# Designing a minibinder for a pyridoxamine 5'-phosphate oxidase family protein

The target is a pyridoxamine 5'-phosphate oxidase family protein from Nitrososphaerota, or possibly one domain of it.

Target sequence: MIQYLIDSDIPIRLACLSTSDWPAVVSLWYVYRGEKFYCATQNTAKIVKYLRCSPKCGFEIAGDRFPYRGIRGYGKASILKDKGEDILRLLVQKYFKGKETSRLYKLLLSEKHLQDEVAIEVAPVSMFEWDYKERMSDSV

Starting binder sequence: GIDVEALSEDEADEIANDLMKALGQFDEDDEDDPNFKAAADLLIALLRREDGDADEEDSEELVAMYLRYR

Modelled complex:
């Protein structure tokens, strides 16, 4: 389970309750540390508003290519105003490899952008992994 | 009406940061909103102006990645 999370460039999908009571699904960059998922975004983002109002969320990390495997669960989100920069720096190391000279990379790490960045911490309550390659191998 | 070619580097960076903040206020299902599209297009244009000879597809791909996963 943890090795798949650490090695994966697949984003996390969070399911949460929007302020209109419809379920919302948002795809985010993540890092997995200390048995928790961390995302980062601007304090003004709608996902931050949704999770402040209703912190219970579902999550999934799964690719759409063989072998079909993934991690699914649910947990509780917390908004961490003082961790946004630290988490964003981890995210760009993971997702911006080879793009460190791009202007977007520089703007993400600019002081104006960082001052409004917050972290989203998702603490799993329940989480499981599936792997259809392992299941198919058992059937042979 | 913003003329991106007339902006100083500091002005372009400030507008780009304001656009990134505003774009984060849209849901993923707001992609058809004309204001979302206009903001995204302007951000792409601002990112391209200083590269000069940069690949335009790289800037568009990076913004798409940012918008989808932030």
């Amino acid at each position: 389970m943890i090795q798949y999370l650490i090695d994966s460039d697949i984003p996390i999908r969070l399911a949460c309750l929007s302020t209109s009571d419809w379920p919302a699904v948002v795809s985010l960059w993540y890092v997995y540390r200390g048995e928790k998922f961390y995302c980062a975004t601007q304090n003004t983002a709608k996902i931050v508003k949704y999770l402040r109002c209703s912190p219970k969320c579902g999550f999934e990390i799964a690719g759409d290519r063989f072998p079909y495997r993934g991690i699914r669960g649910y947990g509780k989100a917390s908004i961490l105003k003082d961790k946004g920069e630290d988490i964003l720096r981890l995210l760009v190391q993971k997702y911006f490899k080879g793009k460190e000279t791009s202007r977007l990379y520089k703007l993400l790490l600019s002081e104006k952008h960082l001052q409004d960045e917050v972290a989203i911490e998702v603490a799993p309550v329940s989480m499981f992994e599936w792997d259809y390659k392992e299941r198919m191998s058992d059937s042979v | 009406g913003i003329d991106v070619e007339a902006l100083s580097e500091d002005e372009a960076d400030e507008i780009a940061n304001d656009l990134m903040k505003a774009l984060g206020q849209f849901d993923e299902d707001d992609e058809d909103d004309p204001n979302f599209k206009a903001a995204a297009d302007l951000l792409i244009a601002l990112l391209r102006r200083e590269d000069g000879d940069a690949d335009e597809e790289d800037s568009e791909e990076l913004v798409a990645m940012y918008l989808r996963y932030r």

Each effect described here is judged from a modelled interface, so structures and outcomes alike are computed, not measured.

## Helix 2, the first loop and the tip of helix 3

Q: What happens on mutating the binder's aspartate 30 to glutamate, leucine 46 to phenylalanine and leucine 47 to glutamine? Loop residue Asp30 grazes the target's Lys46. In helix 2, Leu46's backbone hydrogen-bonds to the target's Arg103, and Leu47 rests against Arg103 and Leu104.

A: Predicted affinity is much lower, and the starting design stays. The candidate cannot be placed reliably on the target. Polar glutamine may suit Leu47's greasy contact poorly, but the mutations are not tested separately.

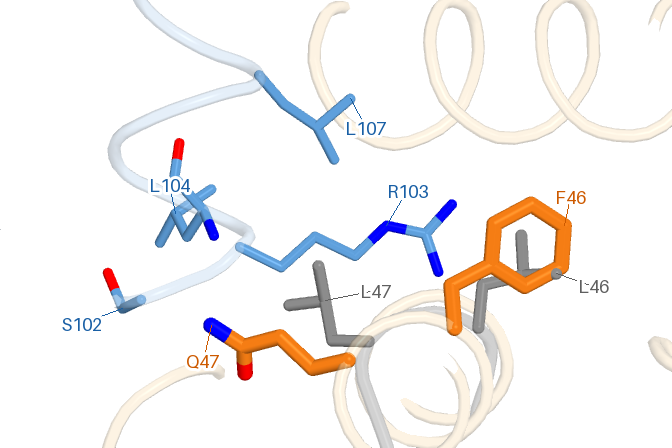
Leucine 47 to glutamine and leucine 46 to phenylalanine, overlaid on the earlier pose near the target's Arg103 and Leu104, with old side chains gray, new ones orange and target residues blue. Here and below, any dashes link polar atoms that lie close in one sampled model; the description keeps to bonds found in a majority of the models.

Q: What about tyrosine 69 to glycine? At the tip of helix 3, Tyr69 lies against the target's Pro11, Ser27, Leu28 and Trp29, and its backbone hydrogen-bonds to that of Trp29.

A: This is a far better predicted binder and becomes the current lead. Gly69 gives up the packing but keeps the backbone bond. The binder's Arg68 gains a backbone hydrogen bond to the target's Ser27, and its Lys21 bonds to the target's Gln42. Removing the ring probably lets the backbone settle against the target's strand.

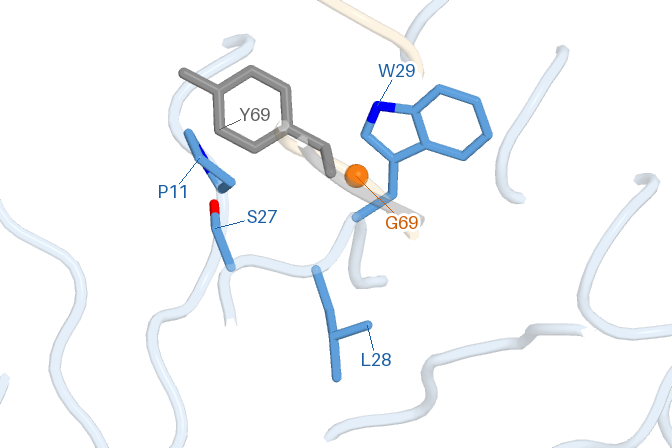
Tyrosine 69 to glycine, beside the target's Pro11, Ser27, Leu28 and Trp29.

Q: How does glutamate 28 to serine fare? This loop residue leans on the target's Val25 and Val26 and hydrogen-bonds to the backbone of Ser27.

A: Predicted affinity is essentially unchanged, and the current lead stays. Ser28 makes no lasting contact, and the binder's Met65 stops packing against the target's Trp29. Glu28's contacts appear dispensable.

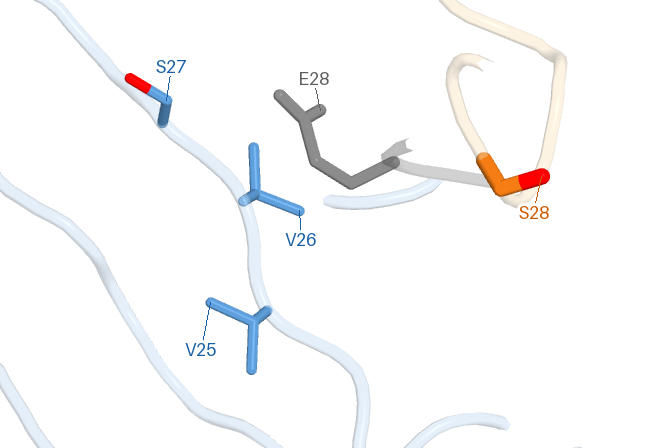
Glutamate 28 to serine, near the target's Val25, Val26 and Ser27.

Q: What follows from lysine 21 to arginine, glutamate 50 to tyrosine and glycine 69 to tyrosine? In helix 1, Lys21 hydrogen-bonds to the target's Gln42 and forms a salt bridge with Asp116. Glu50, in helix 2, brushes the target's Arg103, while Gly69 bonds to Trp29's backbone.

A: The combination is predicted to diminish binding and is dropped. Arg21 keeps the salt bridge but trades Gln42 for the backbone of the target's Lys112. Tyr50 leans on Arg103, and Tyr69 regains its old contacts. The binder's Gly24 loses its backbone bond to the target's Lys46. The returning ring is the likeliest cause, given the effect of removing it.

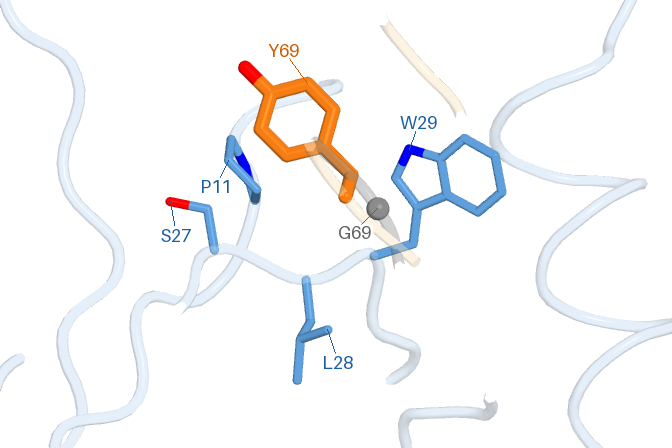
Glycine 69 to tyrosine, beside the target's Pro11, Ser27, Leu28 and Trp29.

## The faces of helices 1 and 3

Q: What comes of glycine 24 to glutamate, leucine 62 to methionine and tyrosine 66 to methionine? Gly24, in helix 1, bonds backbone to backbone with the target's Lys46. In helix 3, Leu62 meets the target's Lys99, and Tyr66 covers Leu104 and Leu108.

A: The candidate is a much poorer predicted binder and is set aside. Glu24 swaps the backbone bond for contacts with the target's Gln42 and His113. Met62 adds the target's Phe96, Ser102 and Leu104, and Met66 adds Trp29. Despite this wider reach, the binder's Arg68 loses its bond to the target's Ser27, suggesting that the new side chains disturb the backbone's fit.

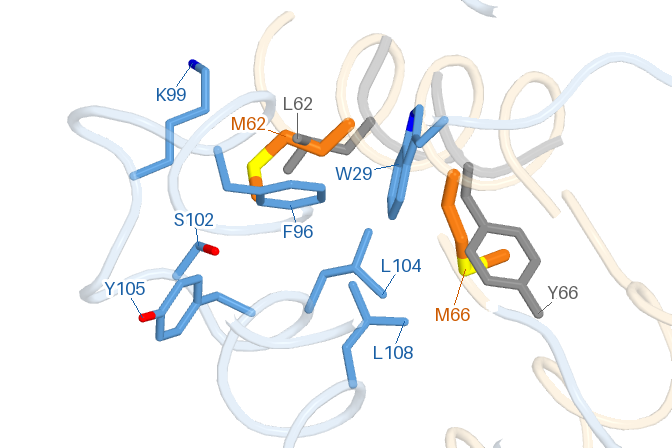
Leucine 62 to methionine and tyrosine 66 to methionine, among the target's Trp29, Phe96, Lys99, Leu104 and Leu108.

Q: How about tyrosine 66 to valine with glycine 69 to serine? Tyr66 sits on the target's Leu104 and Leu108, and Gly69 holds the backbone bond to Trp29.

A: Predicted affinity is far lower, so the current lead stands. Val66 touches both leucines and Trp29, while Ser69 meets the target's Leu28 but loses the backbone bond. The binder's Met20 also leaves both leucines. Valine may underfill its site, or even serine may crowd the strand.

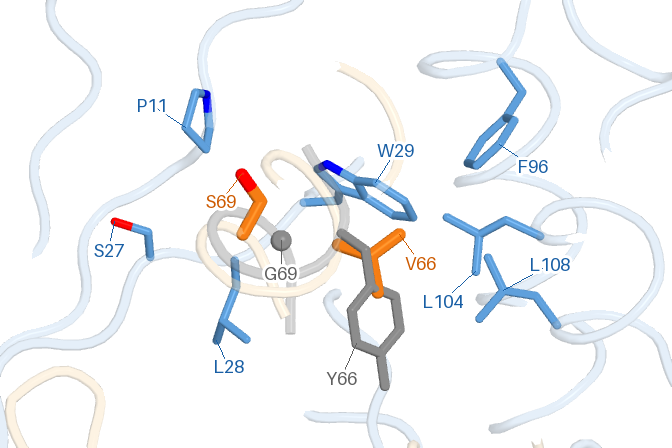
Tyrosine 66 to valine and glycine 69 to serine, near the target's Leu28, Trp29, Leu104 and Leu108.

Q: What is the effect of glutamate 14 to methionine, phenylalanine 26 to tryptophan and valine 63 to isoleucine? Glu14, in helix 1, forms a salt bridge with the target's Lys112. Loop residue Phe26 skims the target's Lys46, and Val63, in helix 3, skims Leu104.

A: These mutations are predicted to diminish binding and are not kept. Met14 hardly reaches Lys112, Trp26's backbone bonds to Lys46, and Ile63 has no stable partner. The lost charge pair may contribute, as may reduced packing by the binder's Met20, Leu62 and Met65.

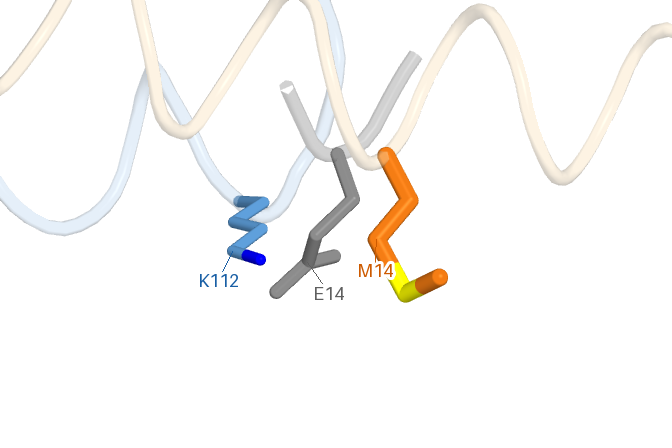
Glutamate 14 to methionine, next to the target's Lys112.

Q: What do glutamate 9 to serine and glutamate 60 to arginine do? Glu9, in helix 1, forms a salt bridge with the target's Arg103. Glu60, in helix 3, has no regular target contact.

A: Predicted affinity is higher, and this candidate becomes the current lead. Ser9 only grazes Arg103, and Arg60 also lacks a partner. In helix 2, however, the binder's Glu50 now packs against Arg103, Asp51 bonds to its backbone, and Arg49 no longer holds a like charge nearby. Arg103 may sit better against helix 2, though neither mutation can be credited alone.

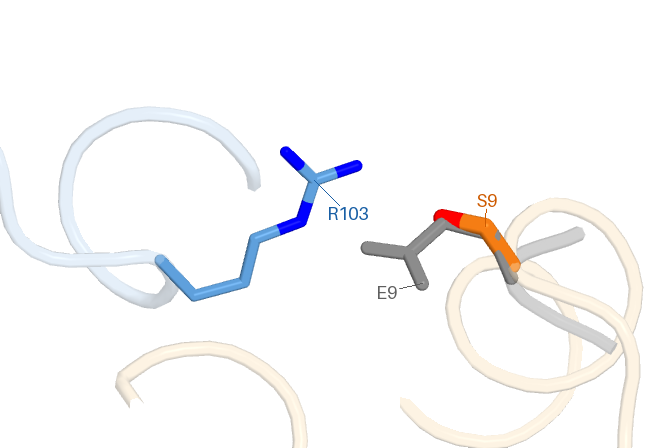
Glutamate 9 to serine, next to the target's Arg103.

Q: And leucine 62 to phenylalanine with arginine 70 to lysine? Leu62 rests on the target's Lys99. The terminal Arg70 lies against the target's Trp29 and Thr41, hydrogen-bonds to Ala40, Thr41 and His113, and forms a salt bridge with Glu117.

A: A much poorer predicted binder results, with no dependable placement, and it is discarded. Lysine keeps the charge but probably cannot reproduce the spread of hydrogen bonds from arginine's guanidinium group. Phenylalanine's bulk could also be responsible.

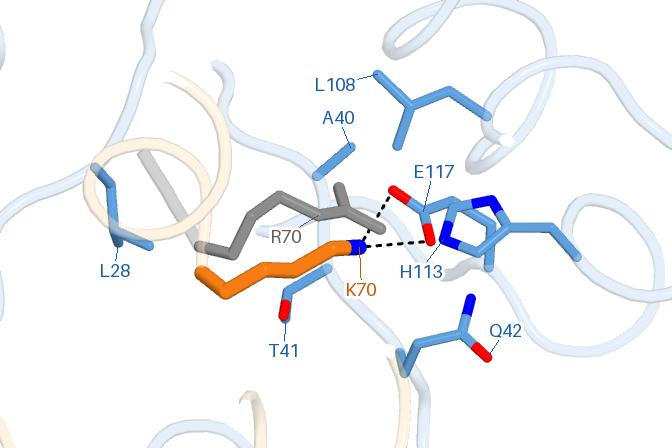
Arginine 70 to lysine, among the target's Ala40, Thr41, His113 and Glu117.

## Helix 1 and outlying positions

Q: What happens with asparagine 17 to leucine, lysine 21 to arginine and alanine 64 to glutamate? Asn17, in helix 1, touches the target's Lys112. Lys21 contacts the target's Gln42 and Thr44 and pairs with Asp116. Ala64, in helix 3, has no steady partner.

A: The set is predicted to boost binding and becomes the current lead. Leu17 packs against the target's Leu107, Lys112 and His113. Arg21 retains only the salt bridge, and Glu64 makes no lasting contact. Wider nonpolar packing by Leu17 is a plausible reason, although no candidate isolates it.

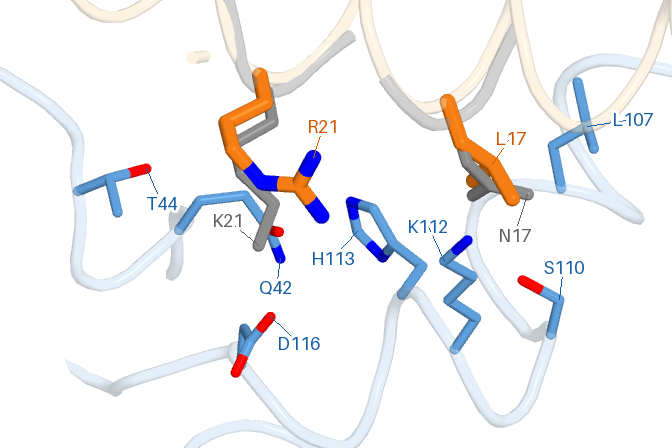
Asparagine 17 to leucine and lysine 21 to arginine, near the target's Leu107, Lys112, His113 and Asp116.

Q: How do alanine 12 to serine, glutamate 14 to aspartate and glutamate 61 to alanine fare? Glu14 pairs with the target's Lys112. Neither Ala12, in helix 1, nor Glu61, in helix 3, touches the target consistently.

A: Predicted affinity is lower, and the current lead remains. Asp14 keeps the salt bridge, Ala61 has no partner, and Ser12 hydrogen-bonds to the target's Arg103. The binder's Asp51 stops packing against the target's Ser102 and Arg103, so the new bonds may come at the expense of helix 2.

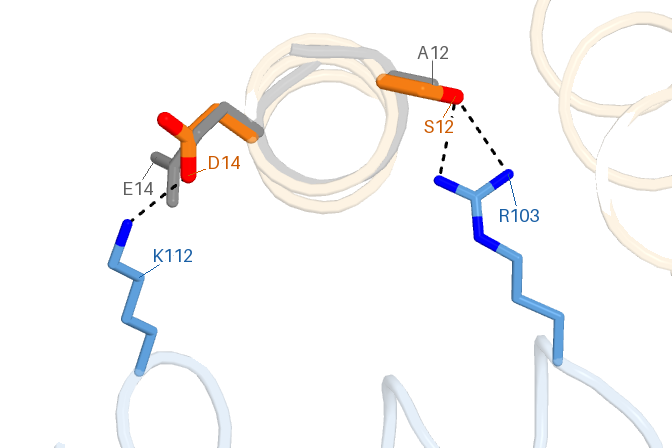
Glutamate 14 to aspartate and alanine 12 to serine, with the target's Lys112 and Arg103.

Q: What about lysine 37 to isoleucine? This helix 2 residue makes no sustained contact with the target.

A: Predicted binding is about the same, and the mutation is not adopted. Ile37 also stays clear of the target, which probably explains why the swap matters so little.

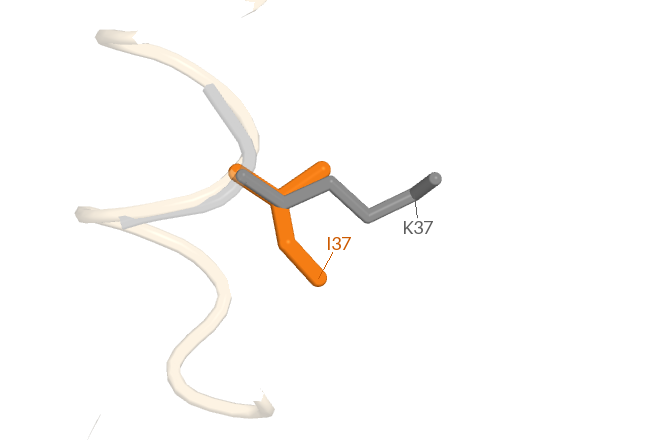
Lysine 37 to isoleucine, with no target residue near enough to show.

## Backbone contacts and helix 3

Q: What follows from glycine 24 to phenylalanine and glycine 69 to tyrosine? These glycines make backbone hydrogen bonds to the target's Lys46 and Trp29, respectively.

A: The pair is predicted to diminish binding greatly and is dropped. Phe24 touches the target's Gln42 but loses the bond to Lys46. Tyr69 keeps its bond and again covers the target's Pro11, Ser27, Leu28 and Trp29. The binder's Asp27 and Met65 lose hydrogen bonds to the target's Tyr50 and Trp29, respectively. The rings probably obstruct a close backbone approach.

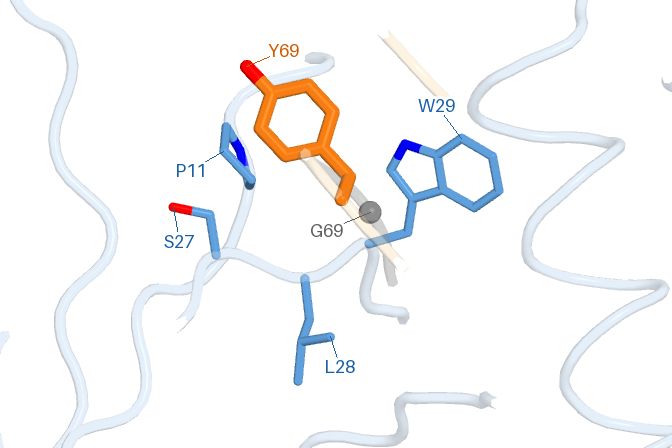
Glycine 69 to tyrosine, against the target's Pro11, Ser27, Leu28 and Trp29.

Q: What comes of methionine 20 to glutamine, arginine 68 to tyrosine and arginine 70 to isoleucine? Met20, in helix 1, lies on the target's Leu104, Leu107 and Leu108. Arg68's backbone bonds to the target's Ser27 and Leu28, and Arg70 reaches Trp29, Ala40, Thr41, His113 and Glu117.

A: Predicted affinity is far lower, no trustworthy binding arrangement emerges, and the current lead stays. Glutamine brings a polar group to a leucine patch, and isoleucine cannot form a salt bridge. Either could explain the loss, and Tyr68's role is unresolved.

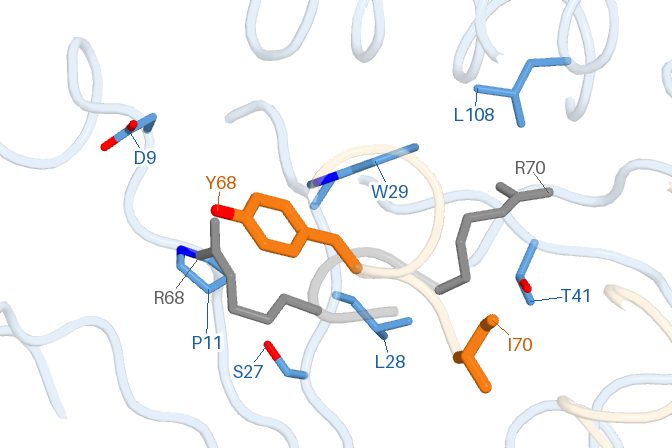
Arginine 70 to isoleucine and arginine 68 to tyrosine, overlaid on the earlier pose near the target's Ser27, Leu28, Trp29 and Thr41.

Q: How about aspartate 13 to phenylalanine, aspartate 27 to glutamate and leucine 62 to phenylalanine? Asp13, in helix 1, pairs with the target's Arg103 and touches Leu107. Loop residue Asp27 bonds to the target's Lys46 and Tyr50, while Leu62 nestles against Phe96, Lys99 and Leu104.

A: This is a far poorer predicted binder and is not kept. Glu27 preserves both bonds. Phe13 packs against the target's Arg103, Leu107 and Ser110 without the salt bridge. Phe62 leaves Phe96 and Leu104, touching Lys99 and Ser102. The lost charge pair and an ill-fitting ring at 62 are both plausible causes.

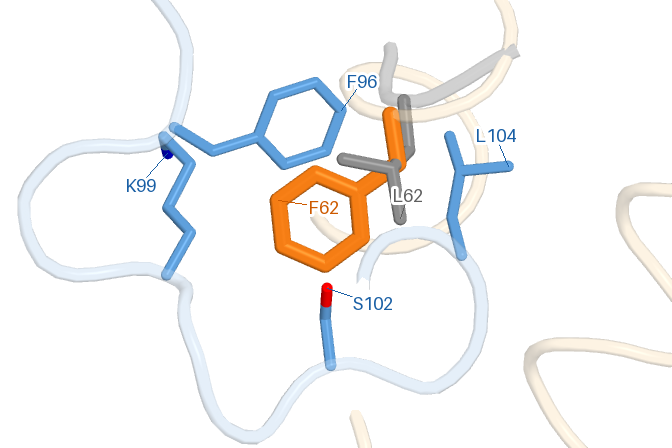
Leucine 62 to phenylalanine, near the target's Phe96, Lys99, Ser102 and Leu104.

Q: What does leucine 67 to alanine do? Leu67, in helix 3, makes only glancing contact with the target's Ser27.

A: Predicted affinity is lower, so Leu67 stays. Ala67 has no stable target contact, and the binder's Gly24 loses its backbone bond to the target's Lys46. Leucine's own contact explains little, but it may support the binder's fold.

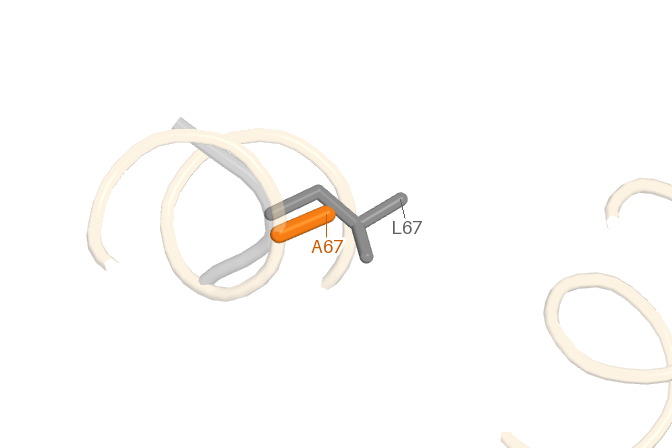
Leucine 67 to alanine, with no target residue within drawing range.

## What the target wants

The best design carries tyrosine 69 to glycine, glutamate 9 to serine, glutamate 60 to arginine, asparagine 17 to leucine, lysine 21 to arginine and alanine 64 to glutamate. Its predicted affinity is much higher than the starting design's, and its interface is modelled with confidence.

Final binder sequence: GIDVEALSSDEADEIALDLMRALGQFDEDDEDDPNFKAAADLLIALLRREDGDADEEDSRELVEMYLRGR

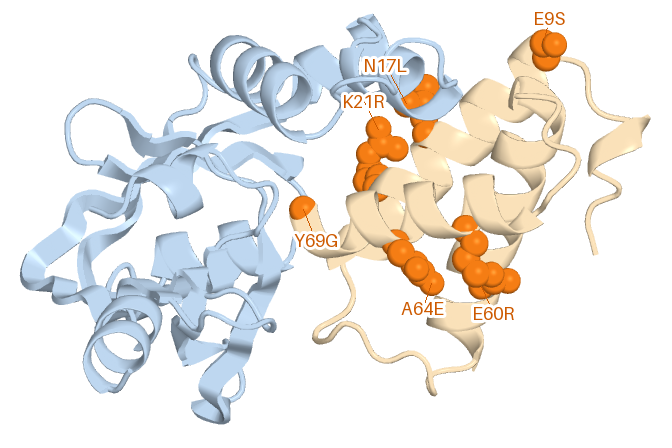
The final complex, with the target pale blue, the binder pale orange and side chains that differ from the start as orange spheres.

The predictions most clearly favor glycine at binder position 69, beside the target's strand at Ser27 to Trp29. They also favor keeping the binder's Gly24 against the target's Lys46, and Arg70 reaching the target's His113 and Glu117. Like most preferences here, these last two rest on combined mutations.

The modelled interface uses nonpolar or aromatic side chains at binder positions 17, 20, 47, 62, 65 and 66 to cover the target's Trp29, Phe96, Leu104, Leu107 and Leu108. Around them, the binder's acidic Asp13, Glu14 and Asp27 pair with the target's Arg103, Lys112 and Lys46, respectively, while its Arg21 pairs with the target's Asp116. The binder's Glu50 and Asp51 also meet the target's Arg103.

The predictions argue against side chains at binder positions 24 and 69, polar replacements at 20 and 47, phenylalanine at 62, and trimming Tyr66 or Leu67. Positions 28 and 37 tolerate the changes tried. Overall, they appear to favor a close backbone fit over simply adding side-chain contacts.